Interviewer: The target is an endodeoxyribonuclease RusA family protein from Beograduvirus, possibly just one domain of it: MGAGRVFTMHIYKLPLPPSLNRIWRAVNGGVKLSKDARAWNAKAAAALPTGRVVTLKGRLRVTIFVHGPLKLKAVAFDIGNREKILCDLLTKQRVWEDDSQIDELLIFRGACEGQGFVVVQIEELT

The starting minibinder is: QAVEHITVTVDEDGRLEVLLTRPDGSEEAYYIPNLASGDKRRVSLREFLRRLHEFARRLFRRR

The two are predicted to dock like this:
Amino acid sequence: MGAGRVFTMHIYKLPLPPSLNRIWRAVNGGVKLSKDARAWNAKAAAALPTGRVVTLKGRLRVTIFVHGPLKLKAVAFDIGNREKILCDLLTKQRVWEDDSQIDELLIFRGACEGQGFVVVQIEELT
Amino acid sequence: QAVEHITVTVDEDGRLEVLLTRPDGSEEAYYIPNLASGDKRRVSLREFLRRLHEFARRLFRRR
Repeated sequence: MGAGRVFTMHIYKLPLPPSLNRIWRAVNGGVKLSKDARAWNAKAAAALPTGRVVTLKGRLRVTIFVHGPLKLKAVAFDIGNREKILCDLLTKQRVWEDDSQIDELLIFRGACEGQGFVVVQIEELT
Repeated sequence: QAVEHITVTVDEDGRLEVLLTRPDGSEEAYYIPNLASGDKRRVSLREFLRRLHEFARRLFRRR
């Protein structure tokens, strides 16, 4: 068995979240989650293990690699408008307790592939 | 079947312990040399995160 541990990184692959402007739809008397947002929530929740992962309670660095779909290969699409729905989902799924745990949030552009996806790297800082 | 979650732990010797979790809750653990180890003492945080990302992508592609 090795010596003491320096750090631990938790890594998830999830479907590409919809952009912020596609999350809400105006309806009579208010707003509701769009069909795209509801579909994404269901698909992302299903991509997590059926057993419960350990809920992280410390301070976090969250690093997100955003891989757009191939149809956007020639377009410099925004990488910074999908993280809210993603973090909300990870909170609801108890990957961590609350978004306020995030002290460092990094977002990188990845290569465009297929229908798109994200890779989320989560490290406890303490 | 498909890997859904990867945990990477680095020990004091710079070696990696990798834990793969599948949808049925089964786990696979193995040990590899540190991806950033060797003579490169000045790997930036950005470069480290990118190297780990490429490593993880290969693991997610396993069947």

Designer: All structures and effects on binding here are computed predictions, not measurements.

Interviewer: Step 1 puts p.Thr9Tyr and p.Val10Ile in the binder's first strand. Thr9 hydrogen-bonds to target Arg5 and Thr8, while Val10 pairs backbones with target Val6 and Phe7. Is the variant a stronger binder?

Designer: No, it is predicted to be equivalent, so the starting design remains the current lead. Tyr9 trades the hydrogen bonds for packing on the same residues. Ile10 keeps the pairing, which uses main-chain atoms.

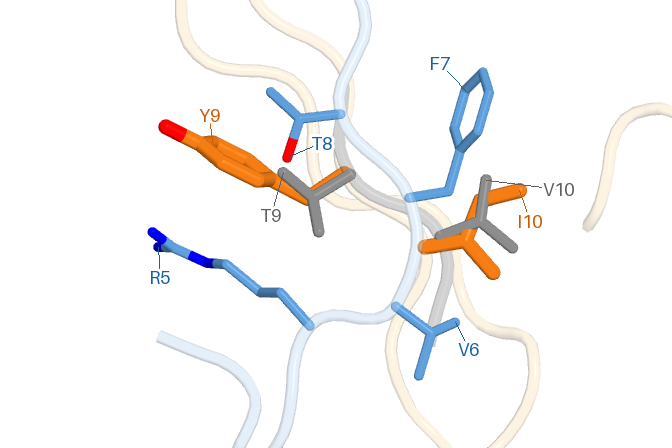
Binder mutations p.Thr9Tyr and p.Val10Ile by target Arg5, Val6, Phe7 and Thr8, with old side chains gray, new ones orange and target residues blue. The close-ups each come from a single predicted structure, whose polar contacts are dashed; the text goes by what most predictions agree on, which may be fewer bonds.

Interviewer: Consider p.Phe48Trp and p.Arg50Phe in the helix, where the old residues rest on target Phe7 and Phe65, respectively. Do they raise, lower or preserve binding?

Designer: They raise predicted binding and carry forward. Trp48 stays on target Phe7, and Phe50 reaches both Phe65 and Phe108. Extra aromatic packing probably outweighs some lost contacts along the binder's first strand, though neither mutation can take sole credit.

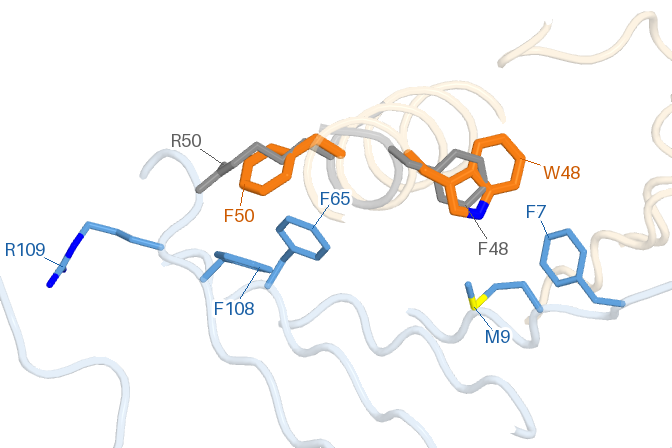
Binder p.Phe48Trp and p.Arg50Phe near target Phe7, Phe65 and Phe108.

Interviewer: Binder Ile6 pairs with target Ile11, Asp11 grazes target Arg5, and Leu49 has a backbone hydrogen bond with target Gln121. With p.Ile6Val, p.Asp11Pro and p.Leu49Lys, would binding get stronger?

Designer: No, it is predicted to weaken sharply, leaving no reliable pose. Proline may distort the strand, or lysine may bring charge into a nonpolar patch.

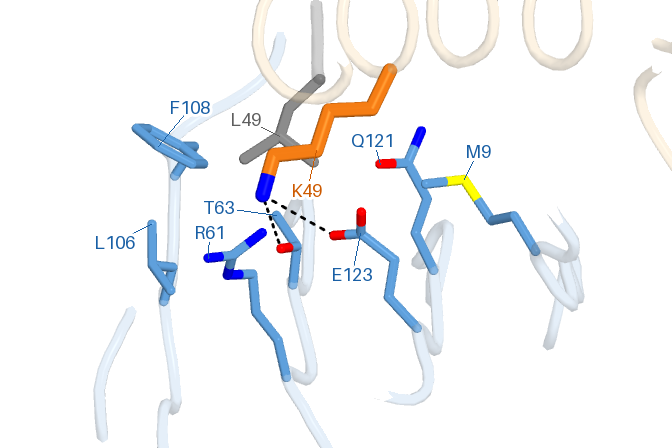
Binder p.Leu49Lys near target Thr63, Phe108 and Gln121.

Interviewer: Assess whether p.Thr21Pro, p.Arg22Glu and p.Trp48Pro damage binding. Thr21 lies against target Pro49, Arg22 only brushes it, and Trp48 covers target Phe7.

Designer: They do; predicted binding suffers. None of the new residues holds a steady target contact, although binder Ile6 and Arg46 gain packing. Proline lacks a backbone NH, so it probably disturbs both the second strand and the helix, besides removing the ring at 48.

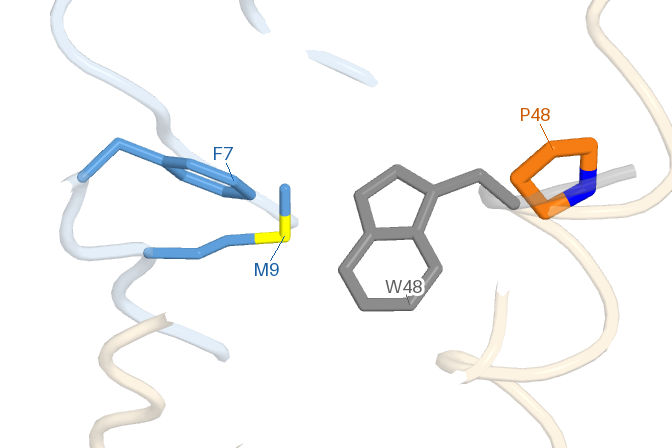
Binder p.Trp48Pro beside target Phe7 and Met9.

Interviewer: In the helix, Leu45 touches target Arg61, Phe60 spans target Ile11, Tyr12, Lys13 and Val119, and the binder's own Arg61 forms a salt bridge with target Glu113. Do p.Leu45Phe, p.Phe60Val and p.Arg61Gly gain or lose affinity?

Designer: They lose a great deal of predicted affinity, and the binder's placement becomes uncertain. Shrinking a broad ring and removing a salt bridge could both contribute, as could Phe45.

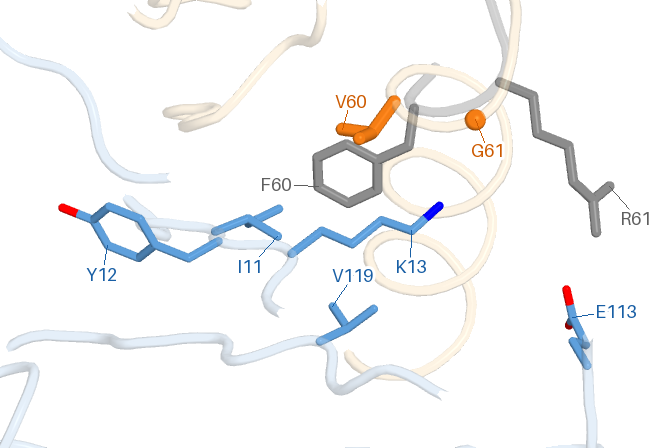
Binder p.Phe60Val and p.Arg61Gly near target Ile11, Tyr12, Lys13 and Glu113.

Interviewer: Step 6 combines p.Glu12Gln, p.Leu52Glu and p.Ala56Arg. Loop residue Glu12 hydrogen-bonds to the backbone of target Gly4, and helical Leu52 and Ala56 sit on target Met9 and Ile11. Is this stronger than the current lead?

Designer: No, it is predicted to be far weaker, with no dependable pose. Burying charges against methionine and isoleucine is a likely cost, and arginine may not fit where alanine does.

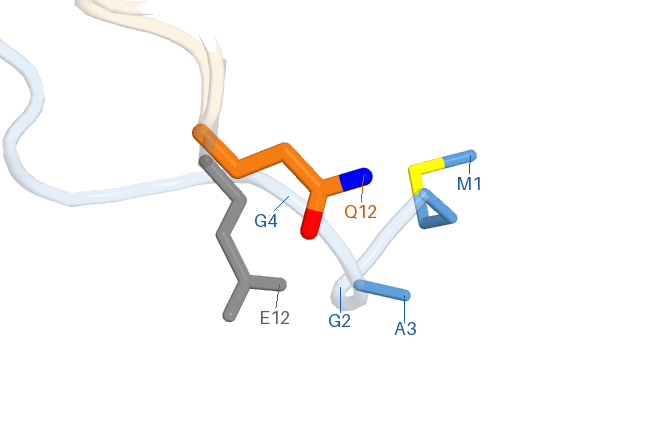
Binder p.Glu12Gln near target Met1, Gly2, Ala3 and Gly4.

Interviewer: Consider p.Thr9Val and p.Leu49Thr. Thr9 now hydrogen-bonds to target Thr8, and Leu49 has its backbone bond with target Gln121. What happens to binding?

Designer: The pair lowers predicted binding. Val9 packs on target Arg5 and Thr8 without the hydrogen bond. Thr49 keeps its bond and meets target Thr63 and Phe65, but binder His53 loses its own bond with Gln121. Threonine, a poorer helix former than leucine, may shift the helix.

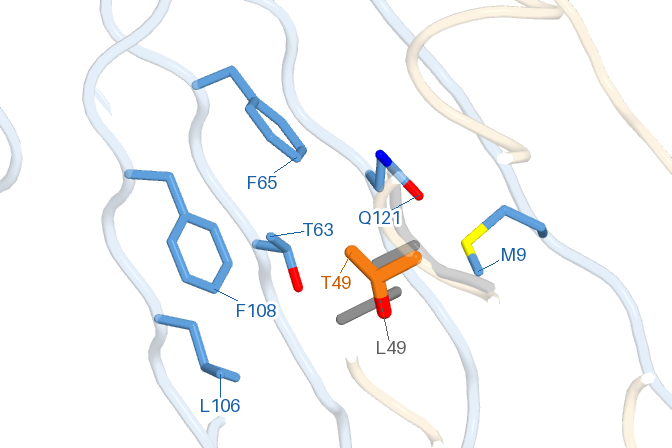
Binder p.Leu49Thr near target Thr63, Phe65 and Gln121.

Interviewer: Binder Glu4 pairs backbones with target Lys13 and touches Ala47, while Leu45 leans on target Arg61. If the binder carried p.Glu4Leu and p.Leu45Lys, would binding get stronger?

Designer: Yes, it is predicted to get stronger, and this becomes the current lead. Leu4 keeps those contacts and adds packing on target Lys13, whose long aliphatic stem may suit leucine. Lys45 still touches target Arg61 despite their like charges. Their separate contributions are unknown.

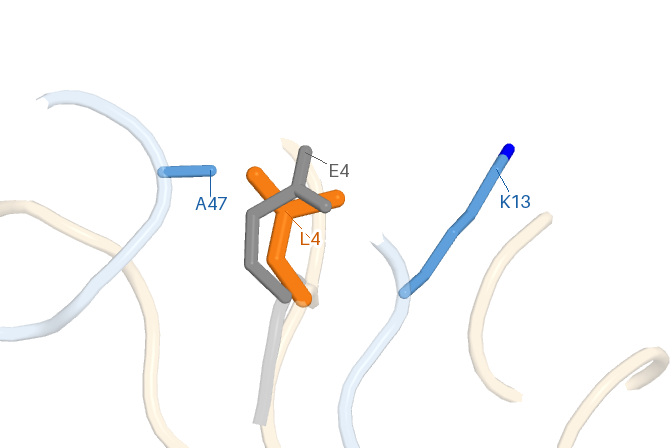
Binder p.Glu4Leu beside target Lys13 and Ala47.

Interviewer: Assess whether p.His5Gln, p.Thr7Ile and p.Val10Met damage binding. His5 contacts target Tyr12 and Pro49, Thr7 skims target Thr8 through His10, and Val10 pairs with target Val6 and Phe7, packing on the latter.

Designer: They don't; predicted binding improves, and all three carry forward. Gln5 adds a hydrogen bond to target Tyr12, Ile7 packs on His10, and Met10 extends its packing to Val6. Binder Leu4 also reaches target Pro49. Together they seem to add side-chain grip to an intact strand pairing.

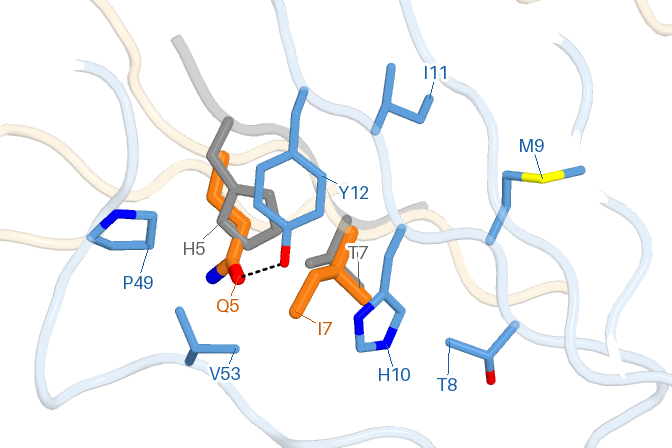
Binder p.His5Gln and p.Thr7Ile near target His10, Tyr12 and Pro49.

Interviewer: Ile32, in the binder's third strand, has no lasting target contact, while Leu52 fits against target Met9, Ile11 and Gln121. Do p.Ile32Leu and p.Leu52Val gain or lose affinity?

Designer: They lose predicted affinity. Leu32 stays off the interface, and the shorter Val52 no longer reaches target Ile11, though binder Lys40 picks up target Phe7. Either the thinner packing or a change within the binder's fold could be responsible.

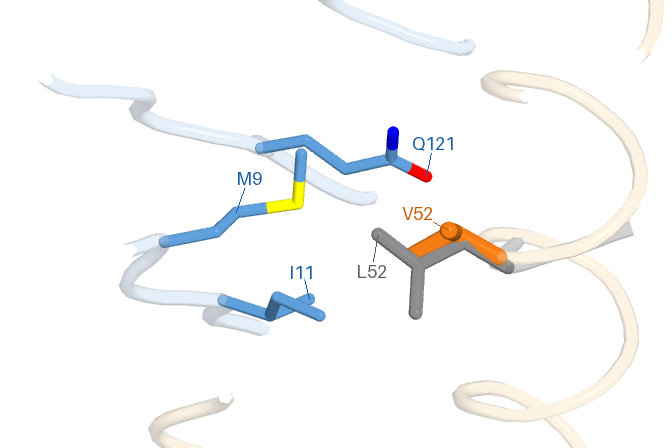
Binder p.Leu52Val with target Met9, Ile11 and Gln121.

Interviewer: Step 11 pairs p.Leu52Val, at that same site, with p.Gln1Asn, where Gln1 is clear of the target. Is this stronger than the current lead?

Designer: No, it is predicted to be equivalent and isn't kept. Asn1 makes no steady contact, and Val52 retains only target Gln121. The contacts don't explain this tolerance, but it means valine alone can't simply be blamed for the previous loss.

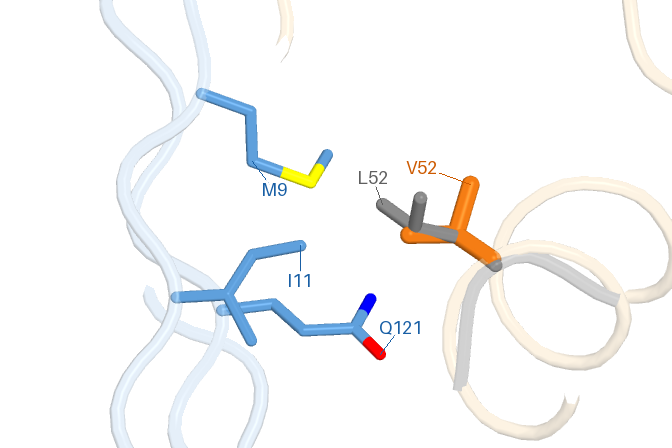
Binder p.Leu52Val among target Met9, Ile11 and Gln121.

Interviewer: Consider p.Leu16Phe and p.Glu28Gln, at strand positions without steady target contact, together with p.Leu52Val. Do they raise, lower or preserve binding?

Designer: They lower predicted binding. Phe16 reaches target Phe7, Gln28 stays away, and Val52 again holds only target Gln121. A few contacts appear elsewhere, without a net benefit. Since valine is tolerated in step 11, its companions may matter here.

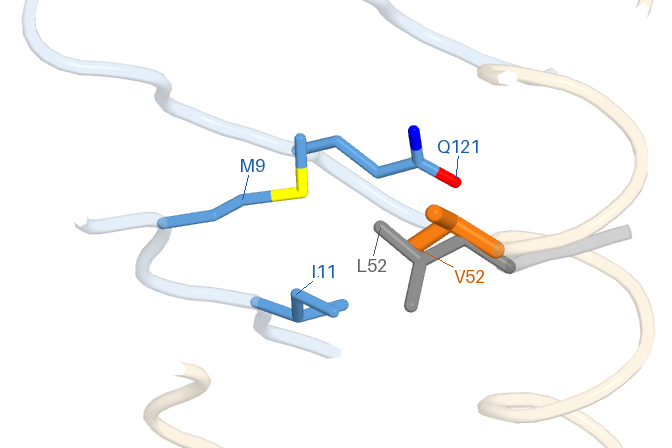
Binder p.Leu52Val facing target Met9, Ile11 and Gln121.

Interviewer: Binder Thr21 lightly touches target Pro49 and Arg52, and Phe50 rests on target Phe65 and Phe108. With p.Thr21Gly and p.Phe50Tyr, would binding get stronger?

Designer: No, it is predicted to weaken greatly. Gly21 loses touch with the target, Tyr50 keeps both aromatic partners, and binder Leu49 exchanges its bond with target Gln121 for packing on Phe108. That hardly explains so large a drop. Glycine may loosen the sheet, or tyrosine's hydroxyl may be poorly accommodated.

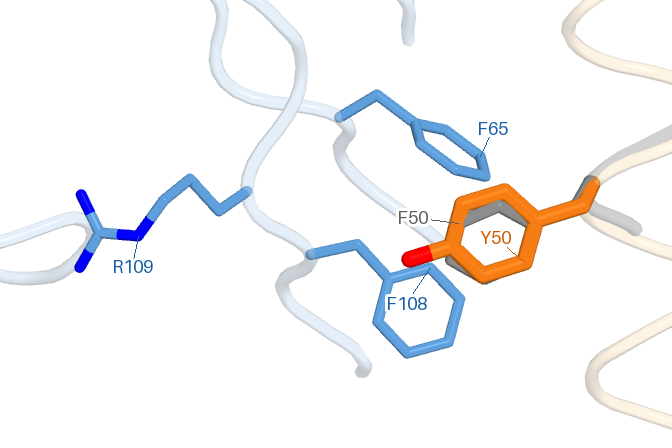
Binder p.Phe50Tyr near target Phe65, Phe108 and Arg109.

Interviewer: Assess whether p.Thr9Ile and p.Glu12Leu damage binding. Thr9 lies against target Arg5, and Glu12 packs and pairs backbones with target Gly4.

Designer: They do; predicted binding suffers badly, with no trustworthy pose. Tyrosine at 9 is tolerated in step 1, so I suspect the loss of glutamate, which may suit the target's positively charged N-terminal stretch.

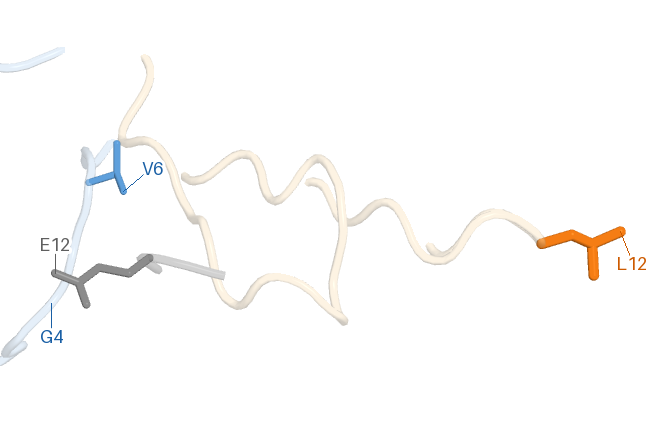
Binder p.Glu12Leu, overlaid on the lead's pose, near target Gly4 and Val6.

Interviewer: Binder Val8 pairs backbones with target Met9, and Glu12 with target Gly4. Does a variant with p.Val8Tyr and p.Glu12His gain or lose affinity?

Designer: It loses much of its predicted affinity and has no convincing pose. Tyrosine may crowd the paired strands. Glutamine, leucine and histidine at 12 all accompany large losses, suggesting glutamate matters, though none is tried alone.

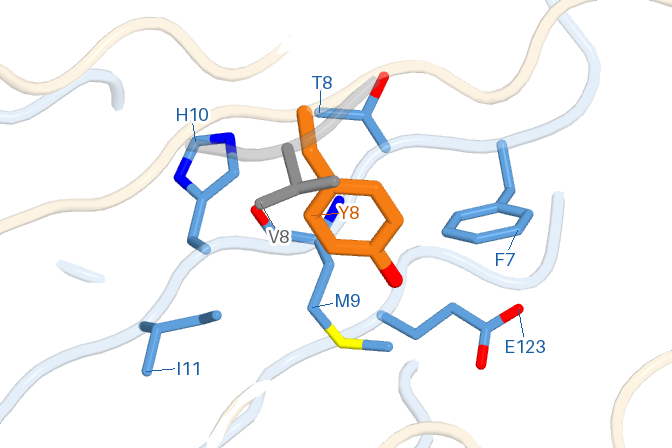
Binder p.Val8Tyr, overlaid on the lead's pose, near target Phe7, Met9 and Ile11.

Interviewer: Step 16 brings p.Met10Arg and p.Asp11Gly. Met10 pairs and packs with target Val6 and Phe7, while Asp11 just grazes target Gly4 through Val6. Is this variant stronger?

Designer: No, it is equivalent in the prediction, so the current lead stays. Arg10 keeps target Phe7 and hydrogen-bonds to the backbone of Arg5, while Gly11 only brushes Val6. The new bond may offset the lost Val6 contacts and the backbone bonds that binder Glu12 and Leu49 give up.

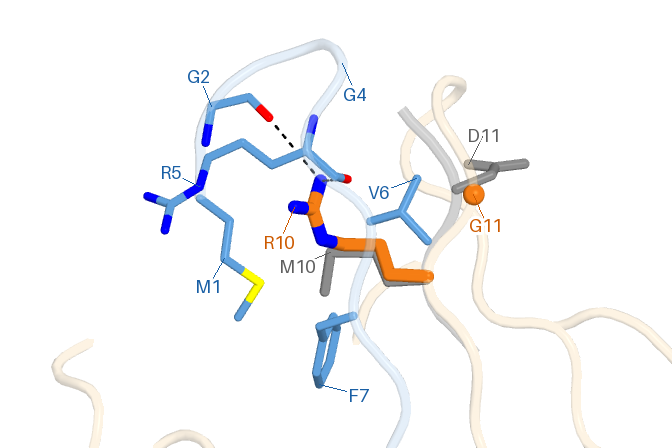
Binder p.Met10Arg and p.Asp11Gly near target Arg5, Val6 and Phe7.

Interviewer: Consider p.Arg15Asp, p.Leu16Phe and p.Leu52Val. Of the old residues, only Leu52 steadily touches the target, at Met9, Ile11 and Gln121. What happens to binding?

Designer: They lower predicted binding. Asp15 and Phe16 make no lasting target contact, and Val52 again misses target Ile11, while binder Arg57 gains target Phe117. Both variants with Phe16 fare worse, so its bulk may strain the binder's fold, but both also carry Val52.

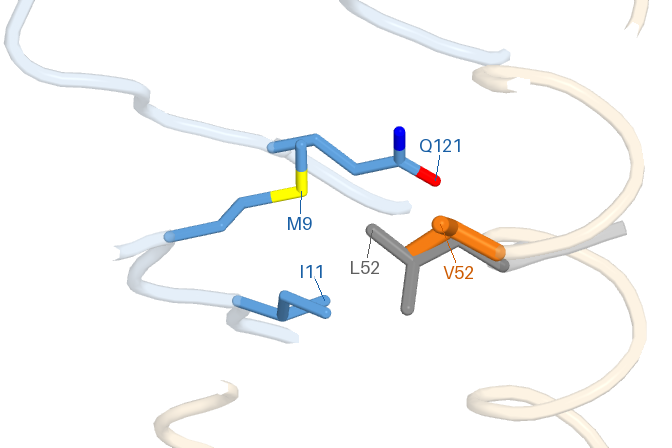
Binder p.Leu52Val alongside target Met9, Ile11 and Gln121.

Interviewer: Binder Leu49 has its backbone bond with target Gln121, and Leu52 packs as before. With p.Leu49Glu and p.Leu52Met, would binding get stronger?

Designer: No, it is predicted to weaken drastically, with no settled pose. Methionine is the milder change. Lysine, threonine and glutamate at 49 all accompany losses, so that position probably needs a hydrophobic side chain.

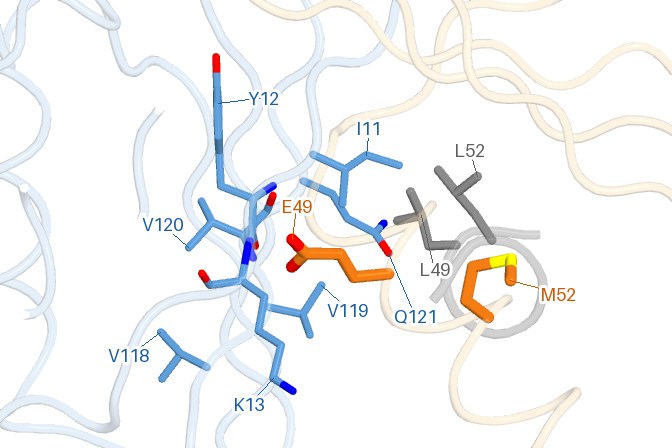
Binder p.Leu49Glu and p.Leu52Met, overlaid on the lead's pose, near target Ile11, Val119 and Gln121.

Interviewer: Which design comes out best overall?

Designer: The step 9 design, which carries p.Glu4Leu, p.His5Gln, p.Thr7Ile, p.Val10Met, p.Leu45Lys, p.Phe48Trp and p.Arg50Phe. It has a confident modelled interface and far better predicted binding than the start.

Its sequence is: QAVLQIIVTMDEDGRLEVLLTRPDGSEEAYYIPNLASGDKRRVSKREWLFRLHEFARRLFRRR

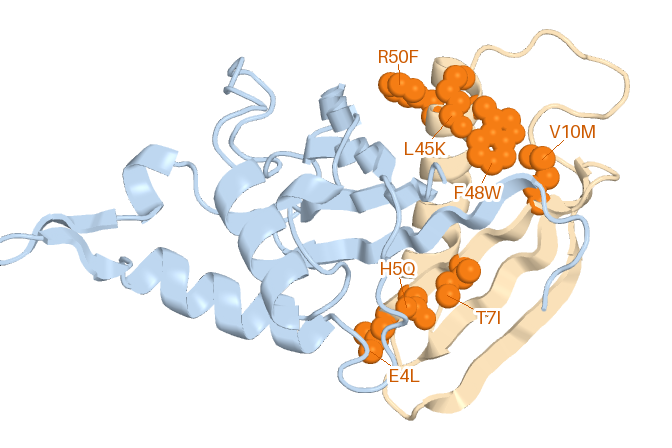
The whole final complex, with the target pale blue, the binder pale orange and side chains that differ from the start as orange spheres.

Interviewer: What does this target want from a binder?

Designer: The predictions favor an edge strand paired with the target's N-terminal strand, plus a helix covering the neighbouring sheet. Along the binder's strand, Ile6, Val8 and Met10 supply backbone pairing, Leu4 and Ile7 add nonpolar packing, and Gln5 hydrogen-bonds to target Tyr12. Position 10 accepts varied side chains, whereas Glu12 looks worth keeping.

In the helix, they favor aromatics at 48, 50 and 60, against target Phe7, Phe65 with Phe108, and Ile11 through Lys13, respectively. Leucines suit 49 and 52, though valine can pass at 52, and a small residue suits 56. His53 hydrogen-bonds to target His67. Around the rim, binder Glu17 forms a salt bridge with target Arg5, Lys45 with Glu123, and Arg57 and Arg61 with Glu113.

They disfavor charge at binder 49, 52 and 56, bulk at 8 and 16, shrinking Phe60, proline within strands or helix, and glycine at 21. Because the mutations come in groups, each single-position preference remains an inference.